# Side-chain substitutions in a nanobody against MerR2

A phenylalanine on a helix of MerR2, a protein from Bacillota, is the landmark of this binding site: both CDR2 and CDR3 of the starting nanobody rest against its ring. Around it lie other nonpolar side chains, along with glutamates and glutamines that offer polar contacts.

Target sequence: MEDLTIGQLAQQTGVSRKAIRLYEEKELILPSIKRTGGNYRVYNQEHVFCINGIKQLRSLGVSLEEMKDLIVIFEKNTVEIEPHLQHLLKDKLTKIDEQINELQKLRKHIESYLDSPKEAFNQMEGFKQ

Starting nanobody sequence: EVQLVESGGGLVKPGGSLRLSCAASGFTISQATMAWFRQAPGKEREFVSAIVVEGKEDYADSVKGRFTISRDNAKNSLYLQMNSLRAEDTAVYYCAASPFIWLWSNPEYYGVWGQGTLVTVSS

This is the structural model for those sequences.
Amino acid sequence: MEDLTIGQLAQQTGVSRKAIRLYEEKELILPSIKRTGGNYRVYNQEHVFCINGIKQLRSLGVSLEEMKDLIVIFEKNTVEIEPHLQHLLKDKLTKIDEQINELQKLRKHIESYLDSPKEAFNQMEGFKQ
Amino acid sequence: EVQLVESGGGLVKPGGSLRLSCAASGFTISQATMAWFRQAPGKEREFVSAIVVEGKEDYADSVKGRFTISRDNAKNSLYLQMNSLRAEDTAVYYCAASPFIWLWSNPEYYGVWGQGTLVTVSS
């Protein structure tokens, strides 16, 4: 019950075996994975927790590379990771807000263009003078 | 259902020690960030300590070196060993559980709380 195969880990987390192997290769899984005598990886409930944490961060748009940076900070100084993650997420919100603003400008530009033929002809009188 | 039950609180003289226990039921503590918080009269609930995964613990500055968080996965229990107790450690101590592996210091991250156990440090 405490030990899990990769298949059981995949089932409990809803993450594919391929994705679990990728996270492991990227050193995103804490604590370290143990092996049996047959070279089979042995997982436990902390690995379930870790995978679920990765899923949460991925759903917020945190890349695997950004998660690797979080792991490095966590290993170096546990206290610093929480404000670093908060900063990272706030930066993502800022970029999202900028994108929303740019899309709103584009929307207005398109609306103006669709109305522009009539207004442009009207304004041509003023410039021809 | 999902429960956390603290025990081990009491009255102790300054410089003394207490060990708090938290029994979890309805979930596996190694699938969660486990933490201790405390609330002194008239103050906000404050972070004391958390264990995220084995070997990755954090402590409030005010308790570093005096308090040790630990867990026993076989008993599904969390512990707080409190040494060198001071009057300012007087508070109700709460056990809490969170699904967030990277966020632990704010009470708002925690969805499951115990009832609390009173620790009084007095001459």

All structures and binding outcomes here are computational estimates, and none has been measured. Residues are numbered sequentially along each chain, without an antibody numbering scheme. Each step alters the working design, meaning the best variant so far, and is judged against it.

Step 1. Phenylalanine in place of Trp104 in CDR3 is predicted to be severely damaging. The tryptophan lies against the target's Phe74, Thr78 and Ile81 and makes a backbone hydrogen bond to its Glu82. The variant cannot be placed reliably on the target, which suggests that a smaller aromatic ring is no stand-in for the indole. Trp104 stays.

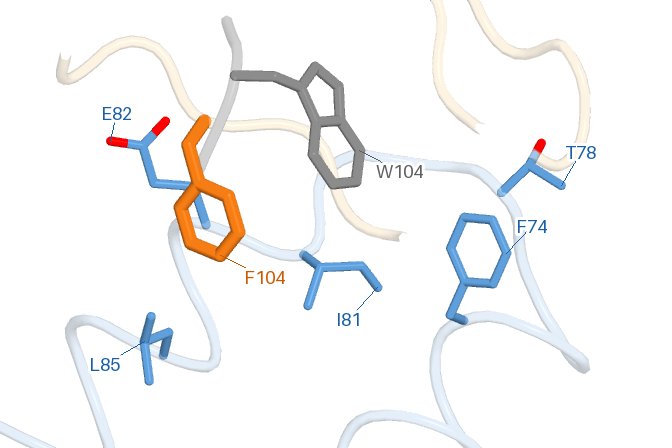
Phenylalanine in place of Trp104, with the old side chain gray, the new one orange, and target residues including Phe74, Thr78 and Ile81 blue. Only one of the repeated predictions is pictured each time, with dashes for its possible hydrogen bonds; the text counts only contacts that most of the models share.

Step 2. Valine in place of Glu57 in CDR2 is predicted to be tolerated, leaving the outlook about the same. Neither side chain keeps a consistent contact with MerR2, which probably explains why trading a charge for a small nonpolar group matters so little. The substitution is not carried forward.

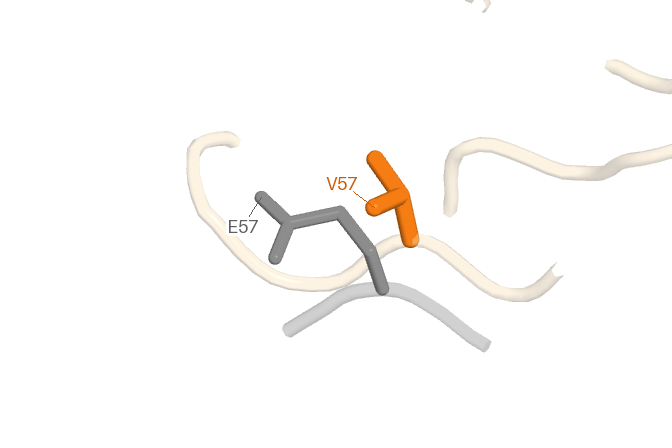
Valine in place of Glu57, with no target residue near enough to be drawn.

Step 3. With tyrosine in place of Gln31 in CDR1, the nanobody is far less likely to bind, by the model. The glutamine hydrogen-bonds to the target's Gln45 and fits against both that residue and Val48. No dependable binding arrangement emerges for tyrosine, whose rigid ring may be unable to reproduce the fit of the flexible amide. Gln31 is retained.

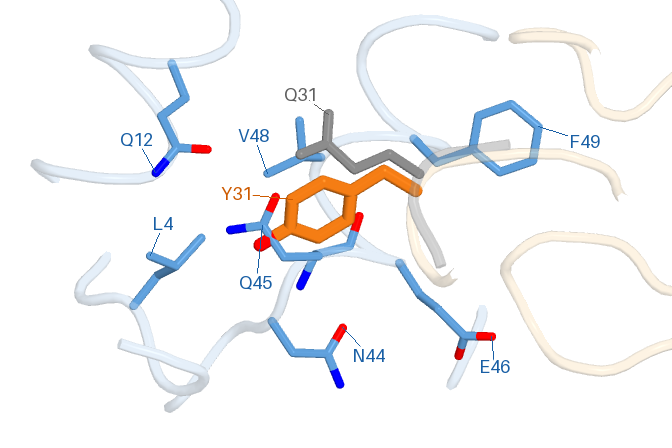
Tyrosine in place of Gln31, laid onto the earlier design's pose near the target's Gln45, Glu46 and Val48.

Step 4. Lysine in place of Asp58 in CDR2, together with phenylalanine in place of Trp102 in CDR3, is predicted to be highly damaging. Asp58 only grazes the target's Thr78 and Val79, whereas Trp102 nestles among its Leu57, Ile71, Phe74, Ile81 and Leu85. The variant has no trustworthy modelled complex. Underfilling that hydrophobic patch is a plausible cause, but the charge reversal may also contribute. Neither substitution is kept.

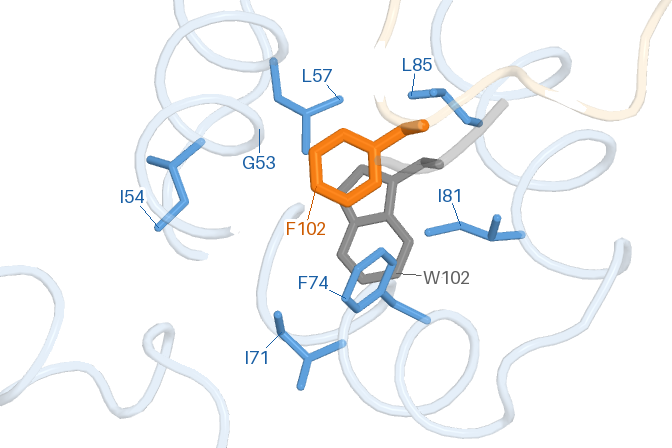
Phenylalanine in place of Trp102, among the target's Leu57, Ile71, Phe74, Ile81 and Leu85.

Step 5. Histidine in place of Ala32 in CDR1 and leucine in place of Val53 in CDR2 make the nanobody more likely to bind, by the model. Position 32 just brushes the target's Phe49 before and after. Leucine keeps valine's contact with the target's Glu46 and also reaches its Phe74. Nearby, the nanobody's Lys56 gains hydrogen bonds to the target backbone, although its Ile101 and Trp104 each lose some packing. Leucine's longer reach may be what helps, but the pair must share the credit. Both enter the working design.

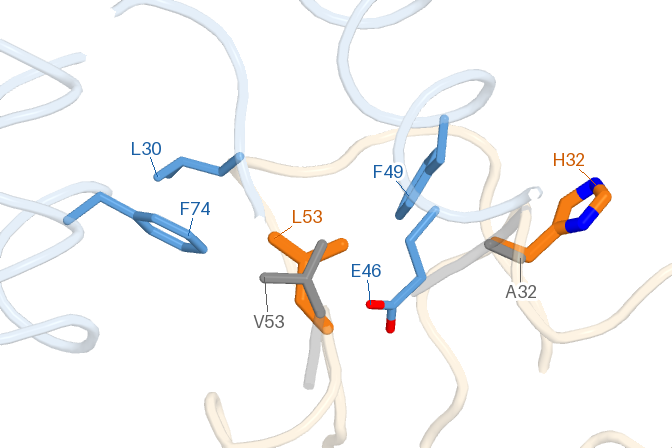
Leucine in place of Val53 and histidine in place of Ala32, with the target's Leu30, Glu46, Phe49 and Phe74.

Step 6. Histidine in place of Glu54 in CDR2 is predicted to be damaging. The glutamate makes a backbone hydrogen bond to the target's Glu46, despite their neighboring negative charges. Histidine removes the charge conflict and leans on the target's Leu30 and Pro31, but the hydrogen bond disappears. Relieving the repulsion apparently does not repay the lost contacts, so Glu54 remains.

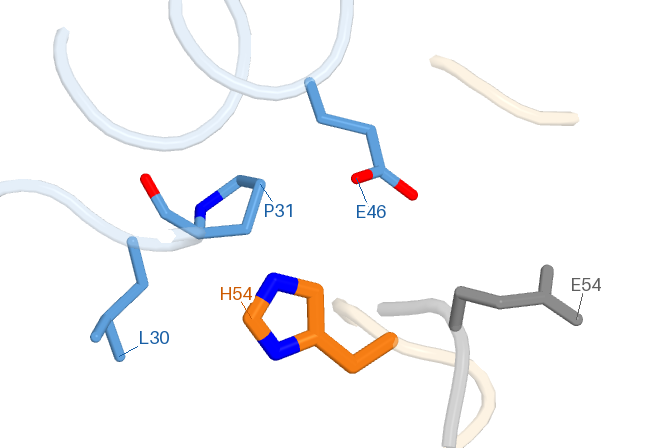
Histidine in place of Glu54, beside the target's Leu30, Pro31 and Glu46.

Step 7. Isoleucine in place of His32 in CDR1, combined with phenylalanine in place of Asp58 in CDR2, leaves the nanobody much less likely to bind, by the model. In the working design, His32 skims the target's Phe49 and Asp58 rests on its Val79. The variant finds no convincing position on MerR2, so contacts cannot show which hydrophobic replacement is responsible. Both are dropped.

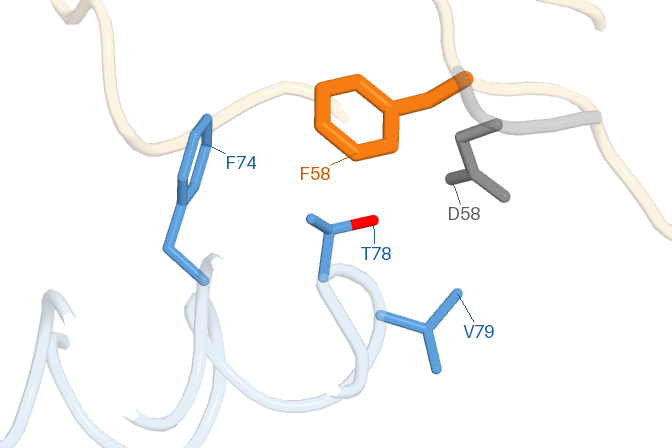
Phenylalanine in place of Asp58, near the target's Phe74, Thr78 and Val79.

Step 8. Tryptophan in place of Leu53 in CDR2 is predicted to be very damaging. Leucine fits between the target's Glu46 and Phe74, and with tryptophan the model settles on no reliable complex. The space probably cannot accommodate a broad, rigid double ring. Leu53 stays.

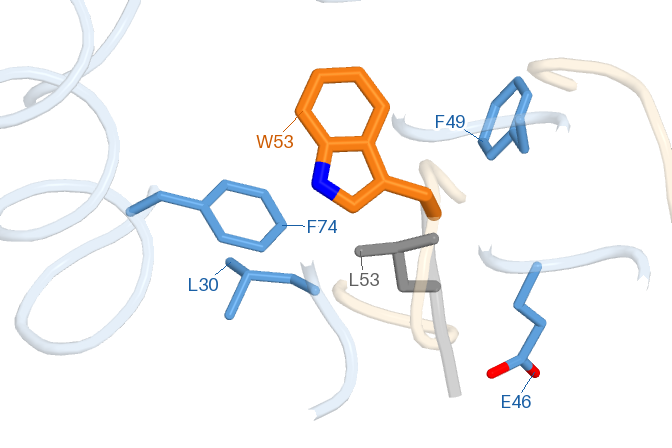
Tryptophan in place of Leu53, with the target's Leu30, Glu46, Phe49 and Phe74.

Step 9. With asparagine in place of Trp104 in CDR3, binding is less likely, by the model. The backbone hydrogen bond to the target's Glu82 survives, but the packing against its Thr78 and Ile81 is gone. The predicted loss is milder than with phenylalanine in the earlier background, so size alone does not explain this position. Both results point to a particular fit of tryptophan, which is retained.

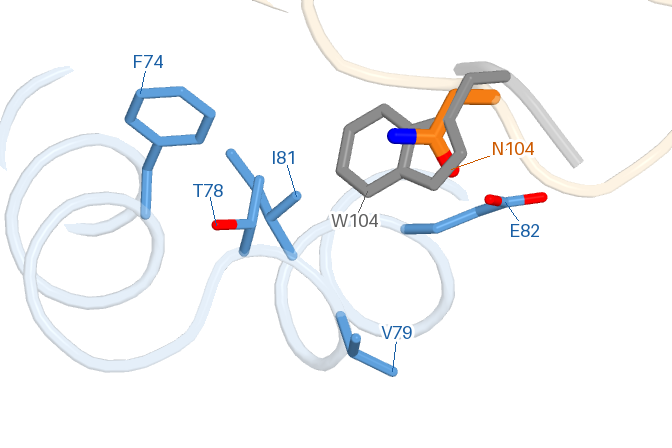
Asparagine in place of Trp104, near the target's Thr78, Ile81 and Glu82.

Step 10. Leucine in place of Gln31 in CDR1 is predicted to be strongly damaging. Leucine touches the target's Met1, Gln45 and Glu46, but gives up the contact with Val48 and cannot hydrogen-bond to Gln45 through its side chain. The nanobody's Lys56 also loses its bonds to the target backbone. Taken with the tyrosine result, this suggests that the position needs both glutamine's shape and its amide. Gln31 stays.

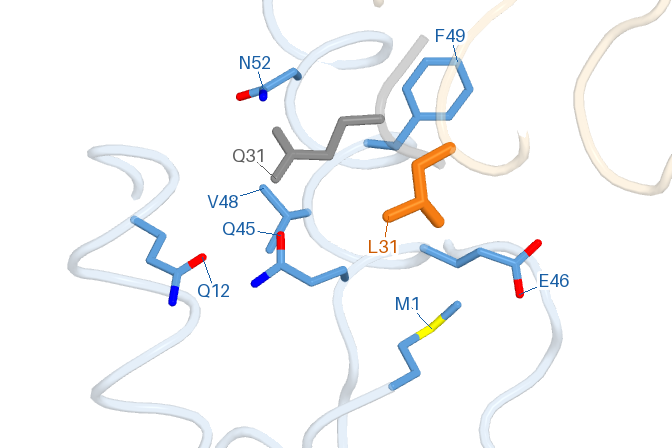
Leucine in place of Gln31, with the target's Met1, Gln45, Glu46 and Val48.

Step 11. Asparagine in place of Asp58 in CDR2 is predicted to be advantageous. Aspartate rests on the target's Val79, while asparagine makes only glancing contact with Thr78 and Val79. The gains appear elsewhere: the nanobody's Leu53 now also meets the target's Leu30, Phe49 and Cys50, even as Lys56 in the same loop gives up its bonds to the target backbone. Removing a negative charge near an acidic surface may let CDR2 settle differently. Asn58 joins the working design.

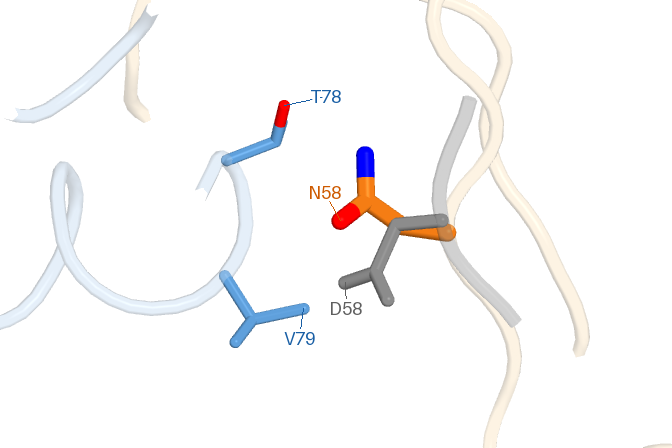
Asparagine in place of Asp58, beside the target's Thr78 and Val79.

Step 12. Histidine in place of Lys56 in CDR2 makes binding less likely, by the model. Lysine lies along the target's Phe74 and Thr78 and ends in a salt bridge with its Glu75. Histidine, shorter and mostly neutral, keeps only the Phe74 contact. Both reach and positive charge seem useful here, and Lys56 is kept.

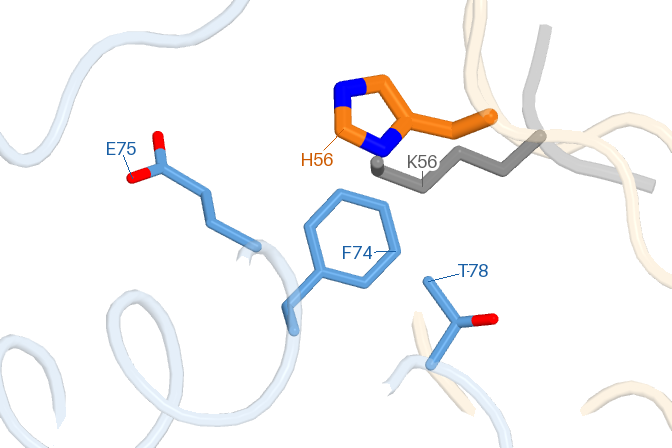
Histidine in place of Lys56, near the target's Phe74, Glu75 and Thr78.

Step 13. Tryptophan in place of Gln31 in CDR1 and arginine in place of Tyr109 in CDR3 are together predicted to be severely damaging. The original residues hydrogen-bond to the target's Gln45 and Gln86, respectively, and the variant yields no credible bound structure. Earlier results make the loss of Gln31 a likely contributor, but arginine's share is unknown. Neither is adopted.

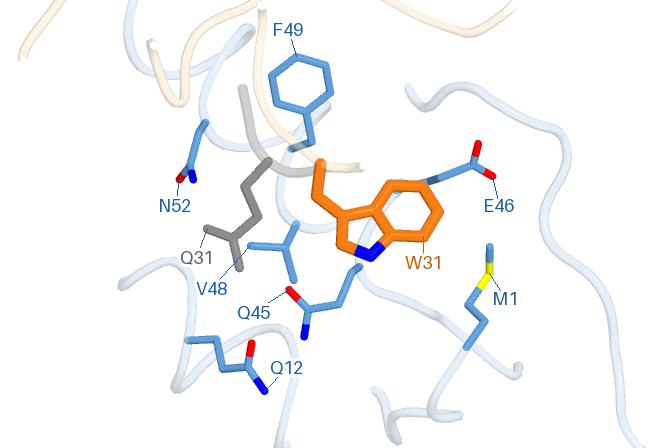
Tryptophan in place of Gln31, with the target's Gln45, Glu46, Val48 and Phe49.

Step 14. With threonine in place of Tyr109 in CDR3, the nanobody is far less likely to bind, by the model. Tyrosine hydrogen-bonds to the target's Gln86, whereas threonine holds no lasting contact. Both carry a hydroxyl, but threonine is probably too short to span the gap. Tyr109 remains.

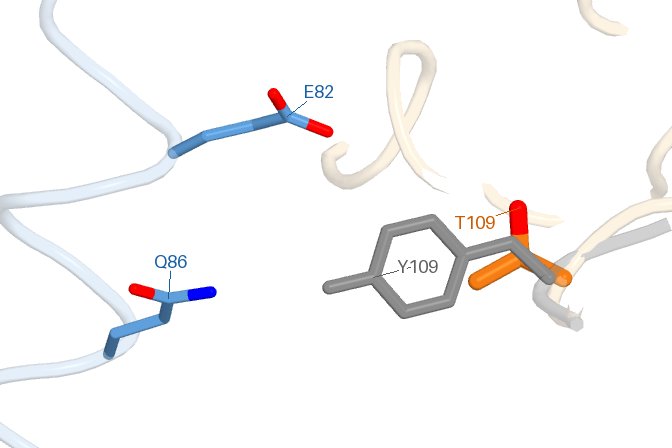
Threonine in place of Tyr109, with the target's Glu82 and Gln86.

Step 15. Glycine in place of Thr28 in CDR1 is predicted to be damaging. Threonine sits against the target's Gln45, and glycine loses that contact while the rest of the interface is unchanged. The missing packing, perhaps with added loop flexibility, is the likely cost. Thr28 is retained.

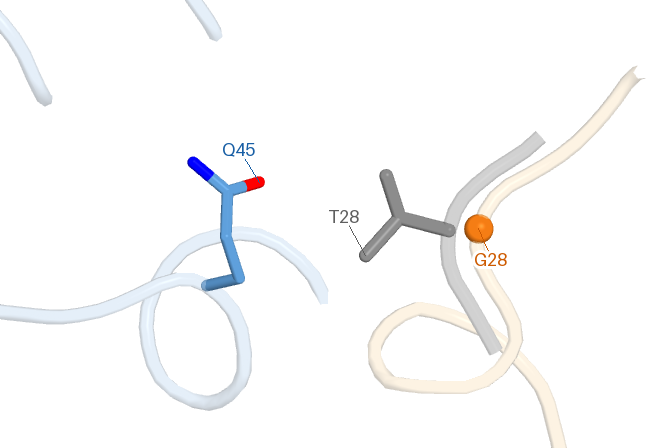
Glycine in place of Thr28, beside the target's Gln45.

Step 16. Threonine in place of Leu53 in CDR2 makes binding much less likely, by the model. Leucine now touches the target's Leu30, Glu46, Phe49, Cys50 and Phe74. Threonine reaches only Glu46, and the nanobody shifts on the target. A short, polar side chain appears poorly suited to this largely nonpolar hollow, so Leu53 stays.

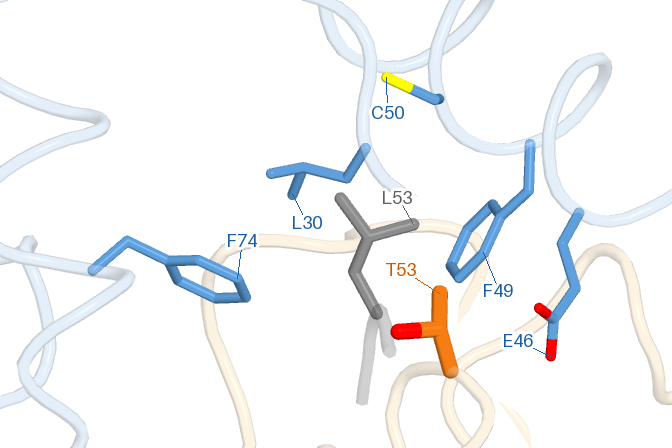
Threonine in place of Leu53, among the target's Leu30, Glu46, Phe49, Cys50 and Phe74.

Step 17. Isoleucine in place of Leu53 in CDR2, paired with arginine in place of Ser105 in CDR3, is predicted to be highly damaging. Isoleucine meets the target's Pro31, Glu46 and Phe74 but misses its Leu30, Phe49 and Cys50. Arginine lies against the target's Glu82 and keeps the backbone hydrogen bond to it, while serine's side-chain bond is lost. The altered branching, the missing hydroxyl or both could be responsible. Neither substitution is kept.

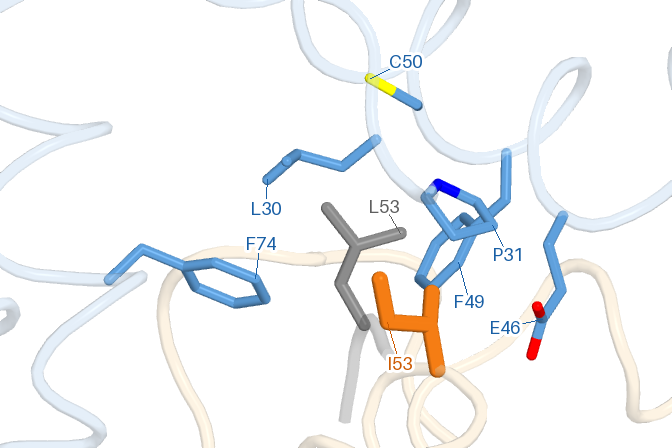
Isoleucine in place of Leu53, with the target's Leu30, Pro31, Glu46, Phe49, Cys50 and Phe74.

The best design overall is the working design from step 11, with histidine in place of Ala32, leucine in place of Val53 and asparagine in place of Asp58. By the model, it is far more likely to bind than the starting nanobody, though confidence in its predicted interface is moderate.

Final nanobody sequence: EVQLVESGGGLVKPGGSLRLSCAASGFTISQHTMAWFRQAPGKEREFVSAIVLEGKENYADSVKGRFTISRDNAKNSLYLQMNSLRAEDTAVYYCAASPFIWLWSNPEYYGVWGQGTLVTVSS

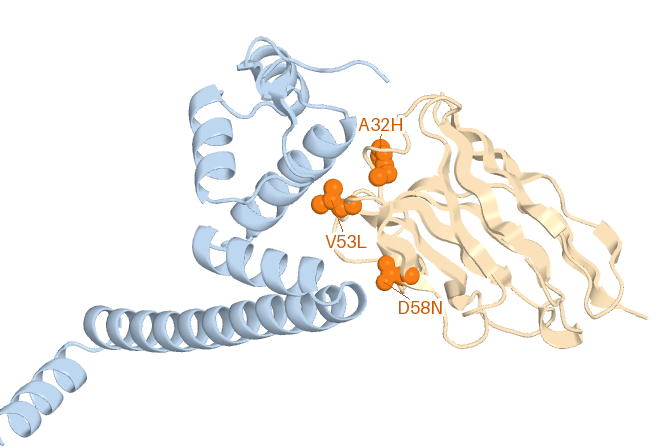
The whole final complex, with MerR2 pale blue, the nanobody pale orange and the side chains that differ from the start shown as orange spheres.

Against MerR2, the predictions favor closely fitted hydrophobic side chains flanked by polar partners. In CDR3, that means Trp104 against the target's Thr78 and Ile81, and Tyr109 long enough to reach its Gln86. The nanobody's Trp102 fills the patch beside the target's Phe74, and its Ser105 bonds to the target's Glu82, although neither is tested alone.

In CDR2, the predictions favor leucine at 53, between the target's Phe49 and Phe74, and a long, positive side chain at 56 for its Glu75. They also prefer glutamate to histidine at 54, and neutral asparagine to aspartate at 58. In CDR1, they favor Thr28 and Gln31 around the target's Gln45, while the separate value of the nanobody's His32 is unresolved.

The changes to avoid, by the model, are a very bulky or a short polar side chain at 53, an aromatic or purely nonpolar one at 31, and smaller replacements at 28, 56, 104 or 109 that give up packing, a salt bridge or a hydrogen bond.